# Side chain choices for a nanobody against a bacterial synthase

The target is a bacterial protein annotated as an isopropylmalate/homocitrate/citramalate synthase, possibly a single domain of it.

Target sequence: MKGVEIVKAYYNSFNQKDWQGMLDLLDENIRHESNQGDVRVGKEKFTAFLQKMDESYEETLTDMVFLAEETGTRVAVEFVVNGIYKKGEEGLPEAHGQTYVLPAGAFLEVKDGKITRVTTYYNLTLWIELVSK

The binder is a 118-residue nanobody, numbered sequentially rather than by an antibody scheme.

Starting sequence: QVQLQESGGGLVQAGGSLRLSCAASGTINSFDRLGWYRQAPGKEREFVATILLGDYTYYADSVKGRFTISRDNAKNTVYLQMNSLKPEDTAVYYCAVAKGVFDTDLYWGQGTQVTVSS

Predicted complex (target, then binder):
Amino acid sequence: MKGVEIVKAYYNSFNQKDWQGMLDLLDENIRHESNQGDVRVGKEKFTAFLQKMDESYEETLTDMVFLAEETGTRVAVEFVVNGIYKKGEEGLPEAHGQTYVLPAGAFLEVKDGKITRVTTYYNLTLWIELVSK
Amino acid sequence: QVQLQESGGGLVQAGGSLRLSCAASGTINSFDRLGWYRQAPGKEREFVATILLGDYTYYADSVKGRFTISRDNAKNTVYLQMNSLKPEDTAVYYCAVAKGVFDTDLYWGQGTQVTVSS
């Protein structure tokens, strides 16, 4: 399966809330990063992240465009996050079901039919503004 | 890895004020979430205040209006100004930081005792 096809399946599983479908496409030592500098390594930490996301947010990605270099091992994707802030936590903005629309993107690495890295880029300050109204 | 050291605790009479400081060994600019928590004897640690990327601040209901969190990036220090202190505020106060706003793994300081006498 080419890298672009694997990444498309990964984000399709995200949009279907098929967390296991996402995890099945990942390398055991998956590196999950963001442009904010946080890093999680391994499926266990990725699973915990997905559980937290599912509990607190409902997000659907739209307007997805997939780009790859010639070998297909490096993939870029741009998209729009359409979200609902369902459940807050102490120390974060209060959740009251507010919606947000946020441009975002990611850079991924694929080796041997598995995603080995996902680095997600988004504007955190904008998210805070959108959910704090 | 970051090292955090709290200071400024002590004994104060009800109605008084204290300012806690938390000095970081590295730049606090790299952390999107900085906060204060407290733990009274026999109780679970509880949230007190947070300052997020962009200087957005959030407070527990029990301290809102009395406590103010702030930071000084040049000094790599987070502050908690505590006014109108009550005996119920007696606890060990911890500062904590996280790299991302959504991170669940916090880096904790060692704590500083605050005691408010009636």

The site on the target spans a loop from Glu89 to Pro93, a helical stretch from Leu124 to Ser132, and a polar patch from Gln36 to Asp38. All structures and binding effects here come from computation, not measurement.

## R33I

In the binder's CDR1, Arg33 forms a salt bridge with target Glu89, hydrogen bonds to the Glu90 backbone and leans on Leu92. Taken alone, the R33I variant may well bind far less tightly than the starting design.

No reliable binding mode emerges. Isoleucine can make neither polar interaction, which probably explains the loss.

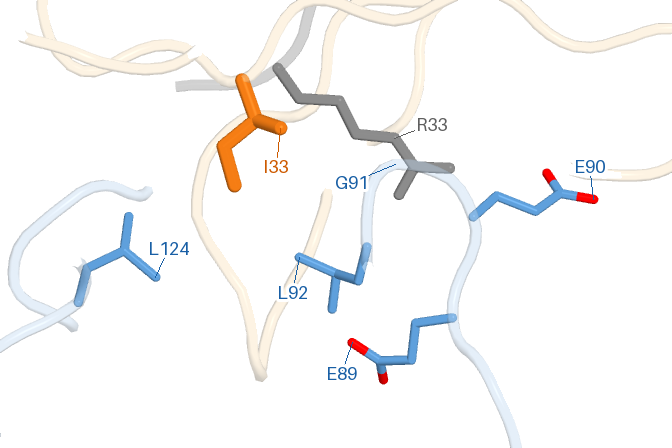
R33I near target Glu89, Glu90 and Leu92, with the old side chain gray, the new one orange and target residues blue. Each close-up shows one of several predicted models, with close polar atoms joined by dashes; the text counts only contacts that most of the models share.

## Y56E/Y58F

In CDR2, Tyr56 lies against target Ile128 and Glu129, while Tyr58 touches target Pro93 and hydrogen bonds to Ser132. Next to the starting design, this variant is predicted to bind far worse.

Its placement is uncertain. Glutamate might be repelled by target Glu129, but the pair cannot show which substitution is responsible.

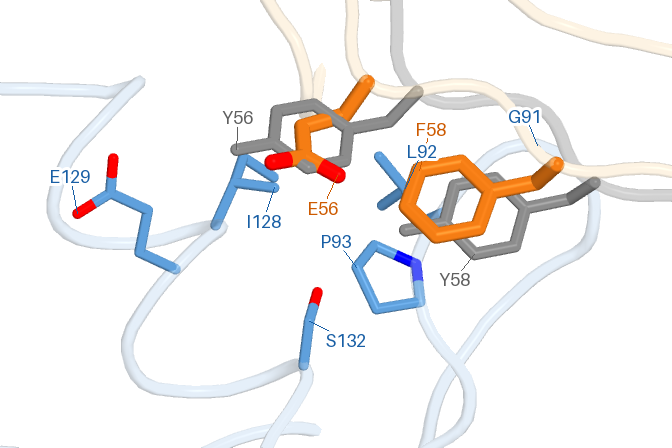
Y56E/Y58F beside target Pro93, Ile128, Glu129 and Ser132.

## V101W

Val101 in CDR3 rests on target Leu124. The V101W variant, set against the starting design, is a much weaker binder in the prediction.

It finds no convincing fit, perhaps because an indole is too bulky for the space valine fills.

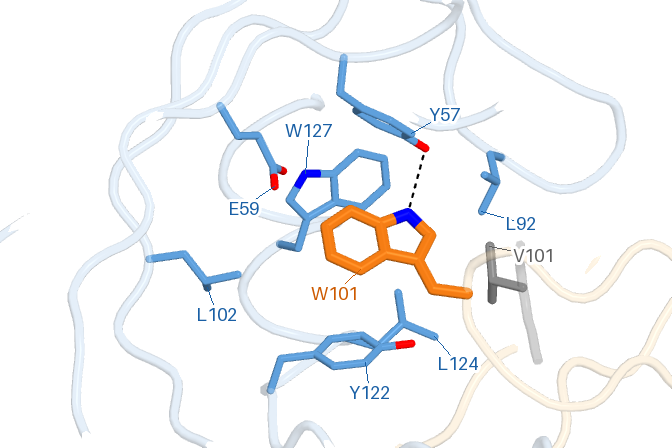
V101W among target Tyr122, Leu124 and Trp127.

## T50Q

Thr50 in CDR2 sits against target Gly91. Introducing T50Q sharply lowers the predicted affinity.

The complex cannot be modelled with confidence. Glycine allows a close approach to the target backbone, which may leave no room for the longer glutamine.

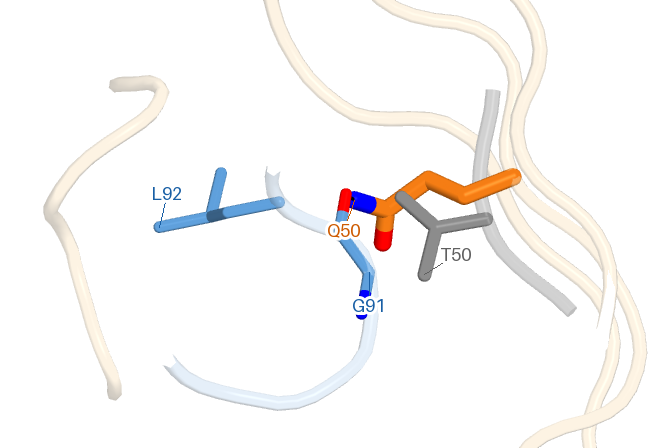
T50Q next to target Gly91 and Leu92.

## L52Y

Leu52 in CDR2 makes nonpolar contact with target Leu92 and Pro93. In the model, L52Y looks like a worse binder than the starting design.

There is no dependable structure to inspect, though a long, rigid phenol may fit this loop less well than leucine.

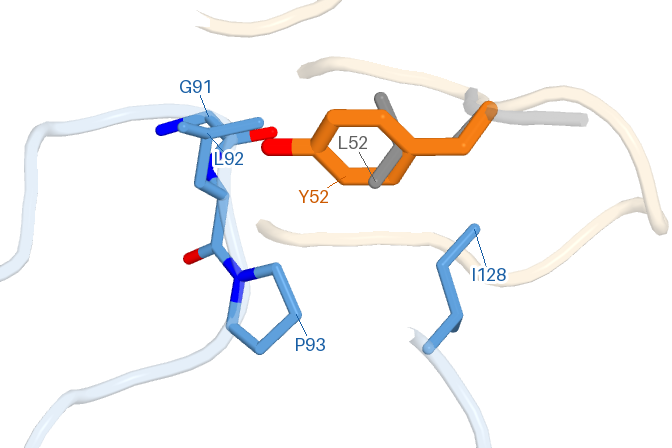
L52Y laid onto the earlier design's pose, near target Leu92, Pro93 and Ile128.

## Y58F

This substitution removes only the hydroxyl of binder Tyr58, the residue that touches target Pro93 and hydrogen bonds to Ser132. Taken alone, Y58F is predicted to bind far more tightly than the starting design, and it becomes the working design.

Phe58 nestles against both target residues. The hydrogen bond may not have repaid the cost of stripping water from the hydroxyl. The result also points to Y56E as the liability in the earlier pair.

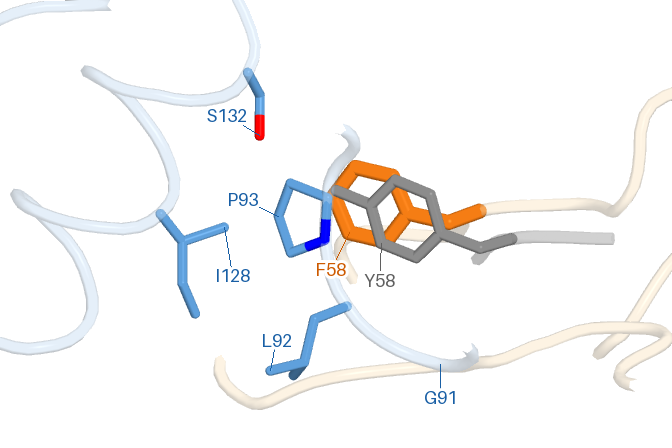
Y58F beside target Pro93, Ile128 and Ser132.

## G100S

Gly100 in CDR3 only grazes target Gln36 and Gly37. Next to the working design, G100S is computed to bind far worse.

Serine merely brushes target Gln36 and Asp38, and binder Phe58 loses contact with target Ser132. A small polar group may pay for partial burial here while gaining little surface.

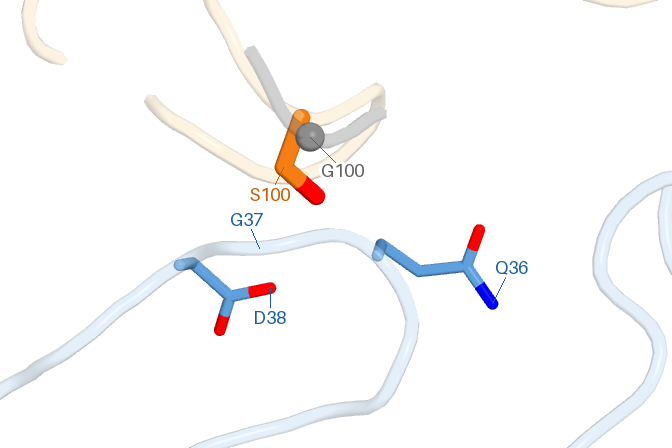
G100S facing target Gln36, Gly37 and Asp38.

## N29S/G100Y

Asn29 in CDR1 has no persistent target contact, and binder Gly100 skims target Gln36 and Gly37. This variant, set against the working design, is a stronger predicted binder, so both substitutions carry forward.

Binder Ser29 still has no steady partner. Tyr100 covers target Gln36, Gly37 and Asp38 and hydrogen bonds to the Gly37 backbone, while binder Leu53 picks up target Thr125. The contacts suggest tyrosine matters more, although this pair does not isolate it.

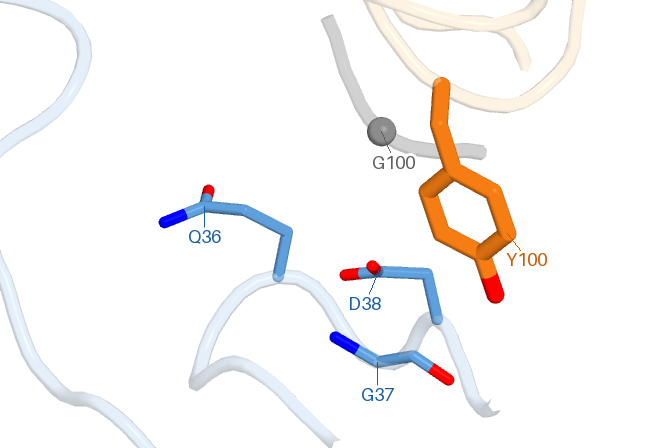
G100Y alongside target Gln36, Gly37 and Asp38.

## Y100G

This reversion keeps binder Ser29 but removes the ring covering target Gln36 to Asp38. Introducing Y100G greatly lowers the expected affinity.

Glycine retains only a glancing contact with target Gln36. Binder Arg33, Leu53 and Phe58 lose some packing, and binder Asp103 sits near the like-charged target Asp38. Tyr100 therefore seems to earn its place, and it stays.

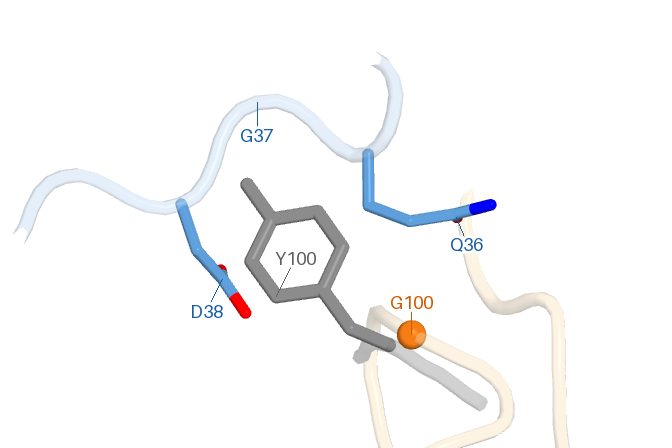
Y100G opposite target Gln36, Gly37 and Asp38.

## R33S/F58I

Binder Arg33 grips the target loop from Glu89 to Leu92, and binder Phe58 meets target Pro93, Ile128 and Ser132. As modelled, the variant looks like a far worse binder than the working design.

No trustworthy arrangement results. Serine lacks arginine's reach and charge, and isoleucine lacks a flat ring, so either could be at fault.

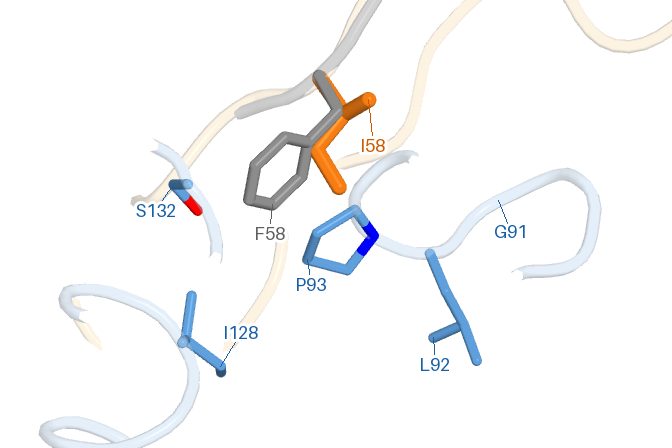
F58I laid onto the earlier design's pose, near target Pro93, Ile128 and Ser132.

## Y56N/Y100W

Binder Tyr56 now touches target Thr125, Ile128 and Glu129, hydrogen bonding to the last, while Tyr100 covers the target's polar patch. By prediction, this variant may well bind far less tightly than the working design.

The nanobody shifts. Its Asn56 keeps only target Ile128, and Trp100 moves to target His32, Ser34, Arg40 and Phe49, hydrogen bonding to Ser34 and Tyr122. Other contacts appear too, but binder Arg33 and Thr50 lose interactions with target Gly91. The new contacts apparently do not make up for the old, and neither substitution can be singled out.

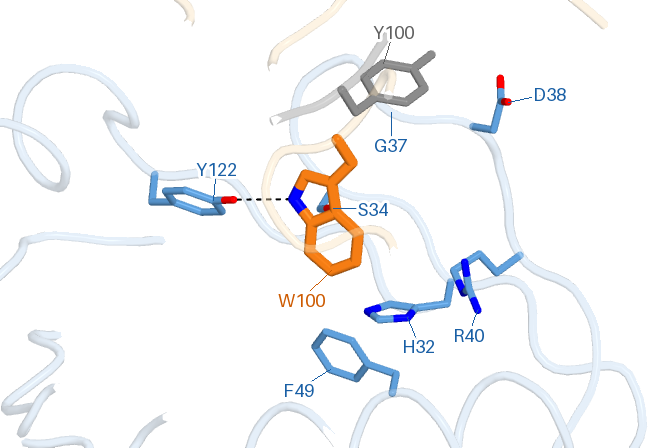
Y100W among target His32, Ser34, Arg40, Phe49 and Tyr122.

## R33H/Y56K

Binder Arg33 pairs with target Glu89 and the Glu90 backbone, and binder Tyr56 lies along the target helix at Glu129. Next to the working design, the variant is expected to bind far worse.

Its orientation is unresolved. Histidine is shorter than arginine and mostly neutral, while lysine gives up aromatic packing despite complementing glutamate's charge. Either loss could matter.

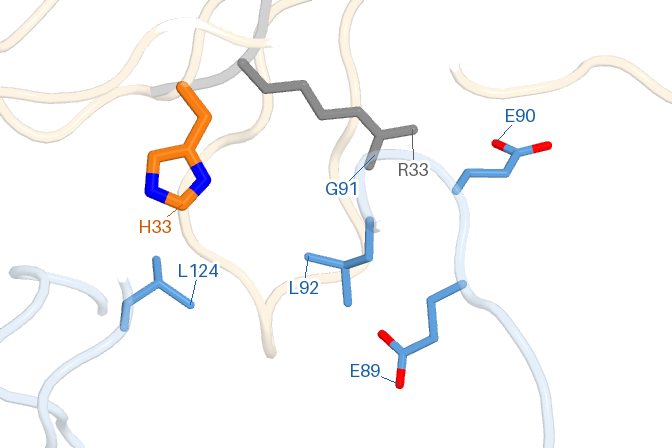
R33H near target Glu89, Glu90, Gly91 and Leu92.

## Y56F/Y100L

Both binder tyrosines combine packing with a hydrogen bond, Tyr56 to target Glu129 and Tyr100 to the target's Gly37 backbone. The variant, set against the working design, is computed to be a stronger binder and replaces it.

Phe56 keeps target Thr125, Ile128 and Glu129, and Leu100 rests against target Asp38. Both hydrogen bonds disappear, as does the salt bridge from binder Arg33 to target Glu89. The contacts alone do not explain the gain, though easier desolvation at either position might.

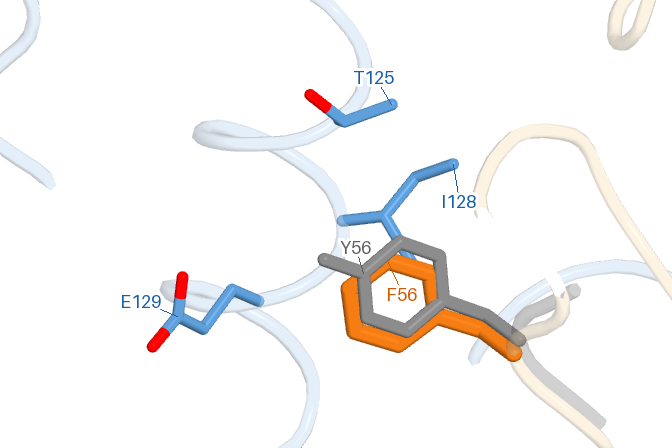
Y56F along target Thr125, Ile128 and Glu129.

## F56Y/L100N

Binder Phe56 lies on the target helix, and binder Leu100 touches target Asp38. Introducing F56Y/L100N lowers the predicted affinity steeply.

Tyr56 keeps the same helix partners, but Asn100 hardly reaches target Gln36 and Asp38. Asparagine's weak engagement recalls serine's at this position, although the restored hydroxyl may share the blame.

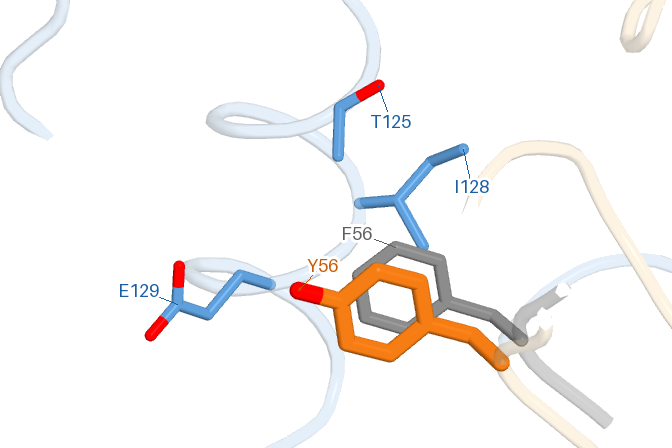
F56Y beside target Thr125, Ile128 and Glu129.

## L53I

Leu53 in CDR2 contacts target Leu124. In the prediction, L53I looks like neither a better nor a worse binder than the working design, so leucine stays.

Ile53 reaches target Leu124 and Thr125, while binder Leu52 loses target Pro93. These changes may cancel.

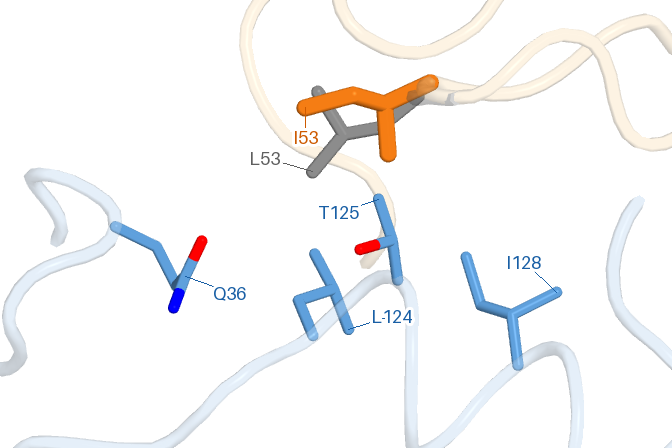
L53I next to target Leu124, Thr125 and Ile128.

## What the target wants from a binder

The best design carries N29S/Y56F/Y58F/G100L. It has a confidently modelled interface and is predicted to bind far better than the start.

Final sequence: QVQLQESGGGLVQAGGSLRLSCAASGTISSFDRLGWYRQAPGKEREFVATILLGDFTFYADSVKGRFTISRDNAKNTVYLQMNSLKPEDTAVYYCAVAKLVFDTDLYWGQGTQVTVSS

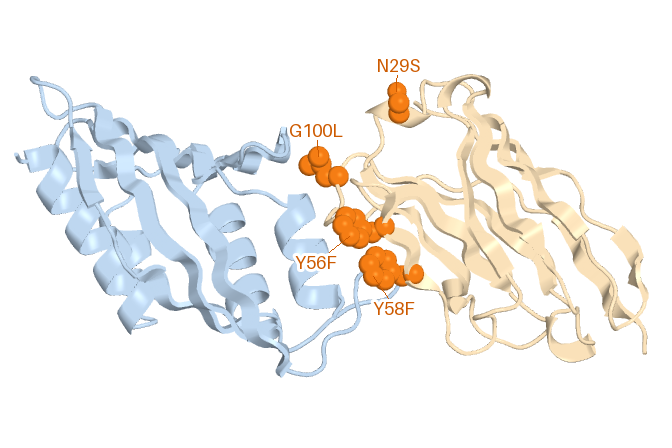
The final complex, with the target pale blue, the binder pale orange and side chains that differ from the start as orange spheres.

At the target's Glu90 to Pro93 loop, the predictions favor binder Arg33 and a compact Thr50, both hydrogen bonding to the backbone, with Leu52 and framework Phe47 alongside. Every variant lacking Arg33 fares poorly, although its salt bridge appears dispensable.

Along the target helix, they favor nonpolar rings at binder positions 56 and 58, with the clearest evidence for Phe58. Binder Leu53, Val101 and Phe102 surround target Leu124, and isoleucine serves about equally at 53. Phe47 and Phe102 are never varied, so their roles rest on contacts alone. At binder position 100, the favored designs use leucine or tyrosine to reach target Asp38.

The predictions argue against extra bulk at binder positions 50, 52 and 101, and against glycine or small polar residues at 100. Charged or small polar residues at 56 and tryptophan at 100 also look risky, though that evidence comes only from paired substitutions.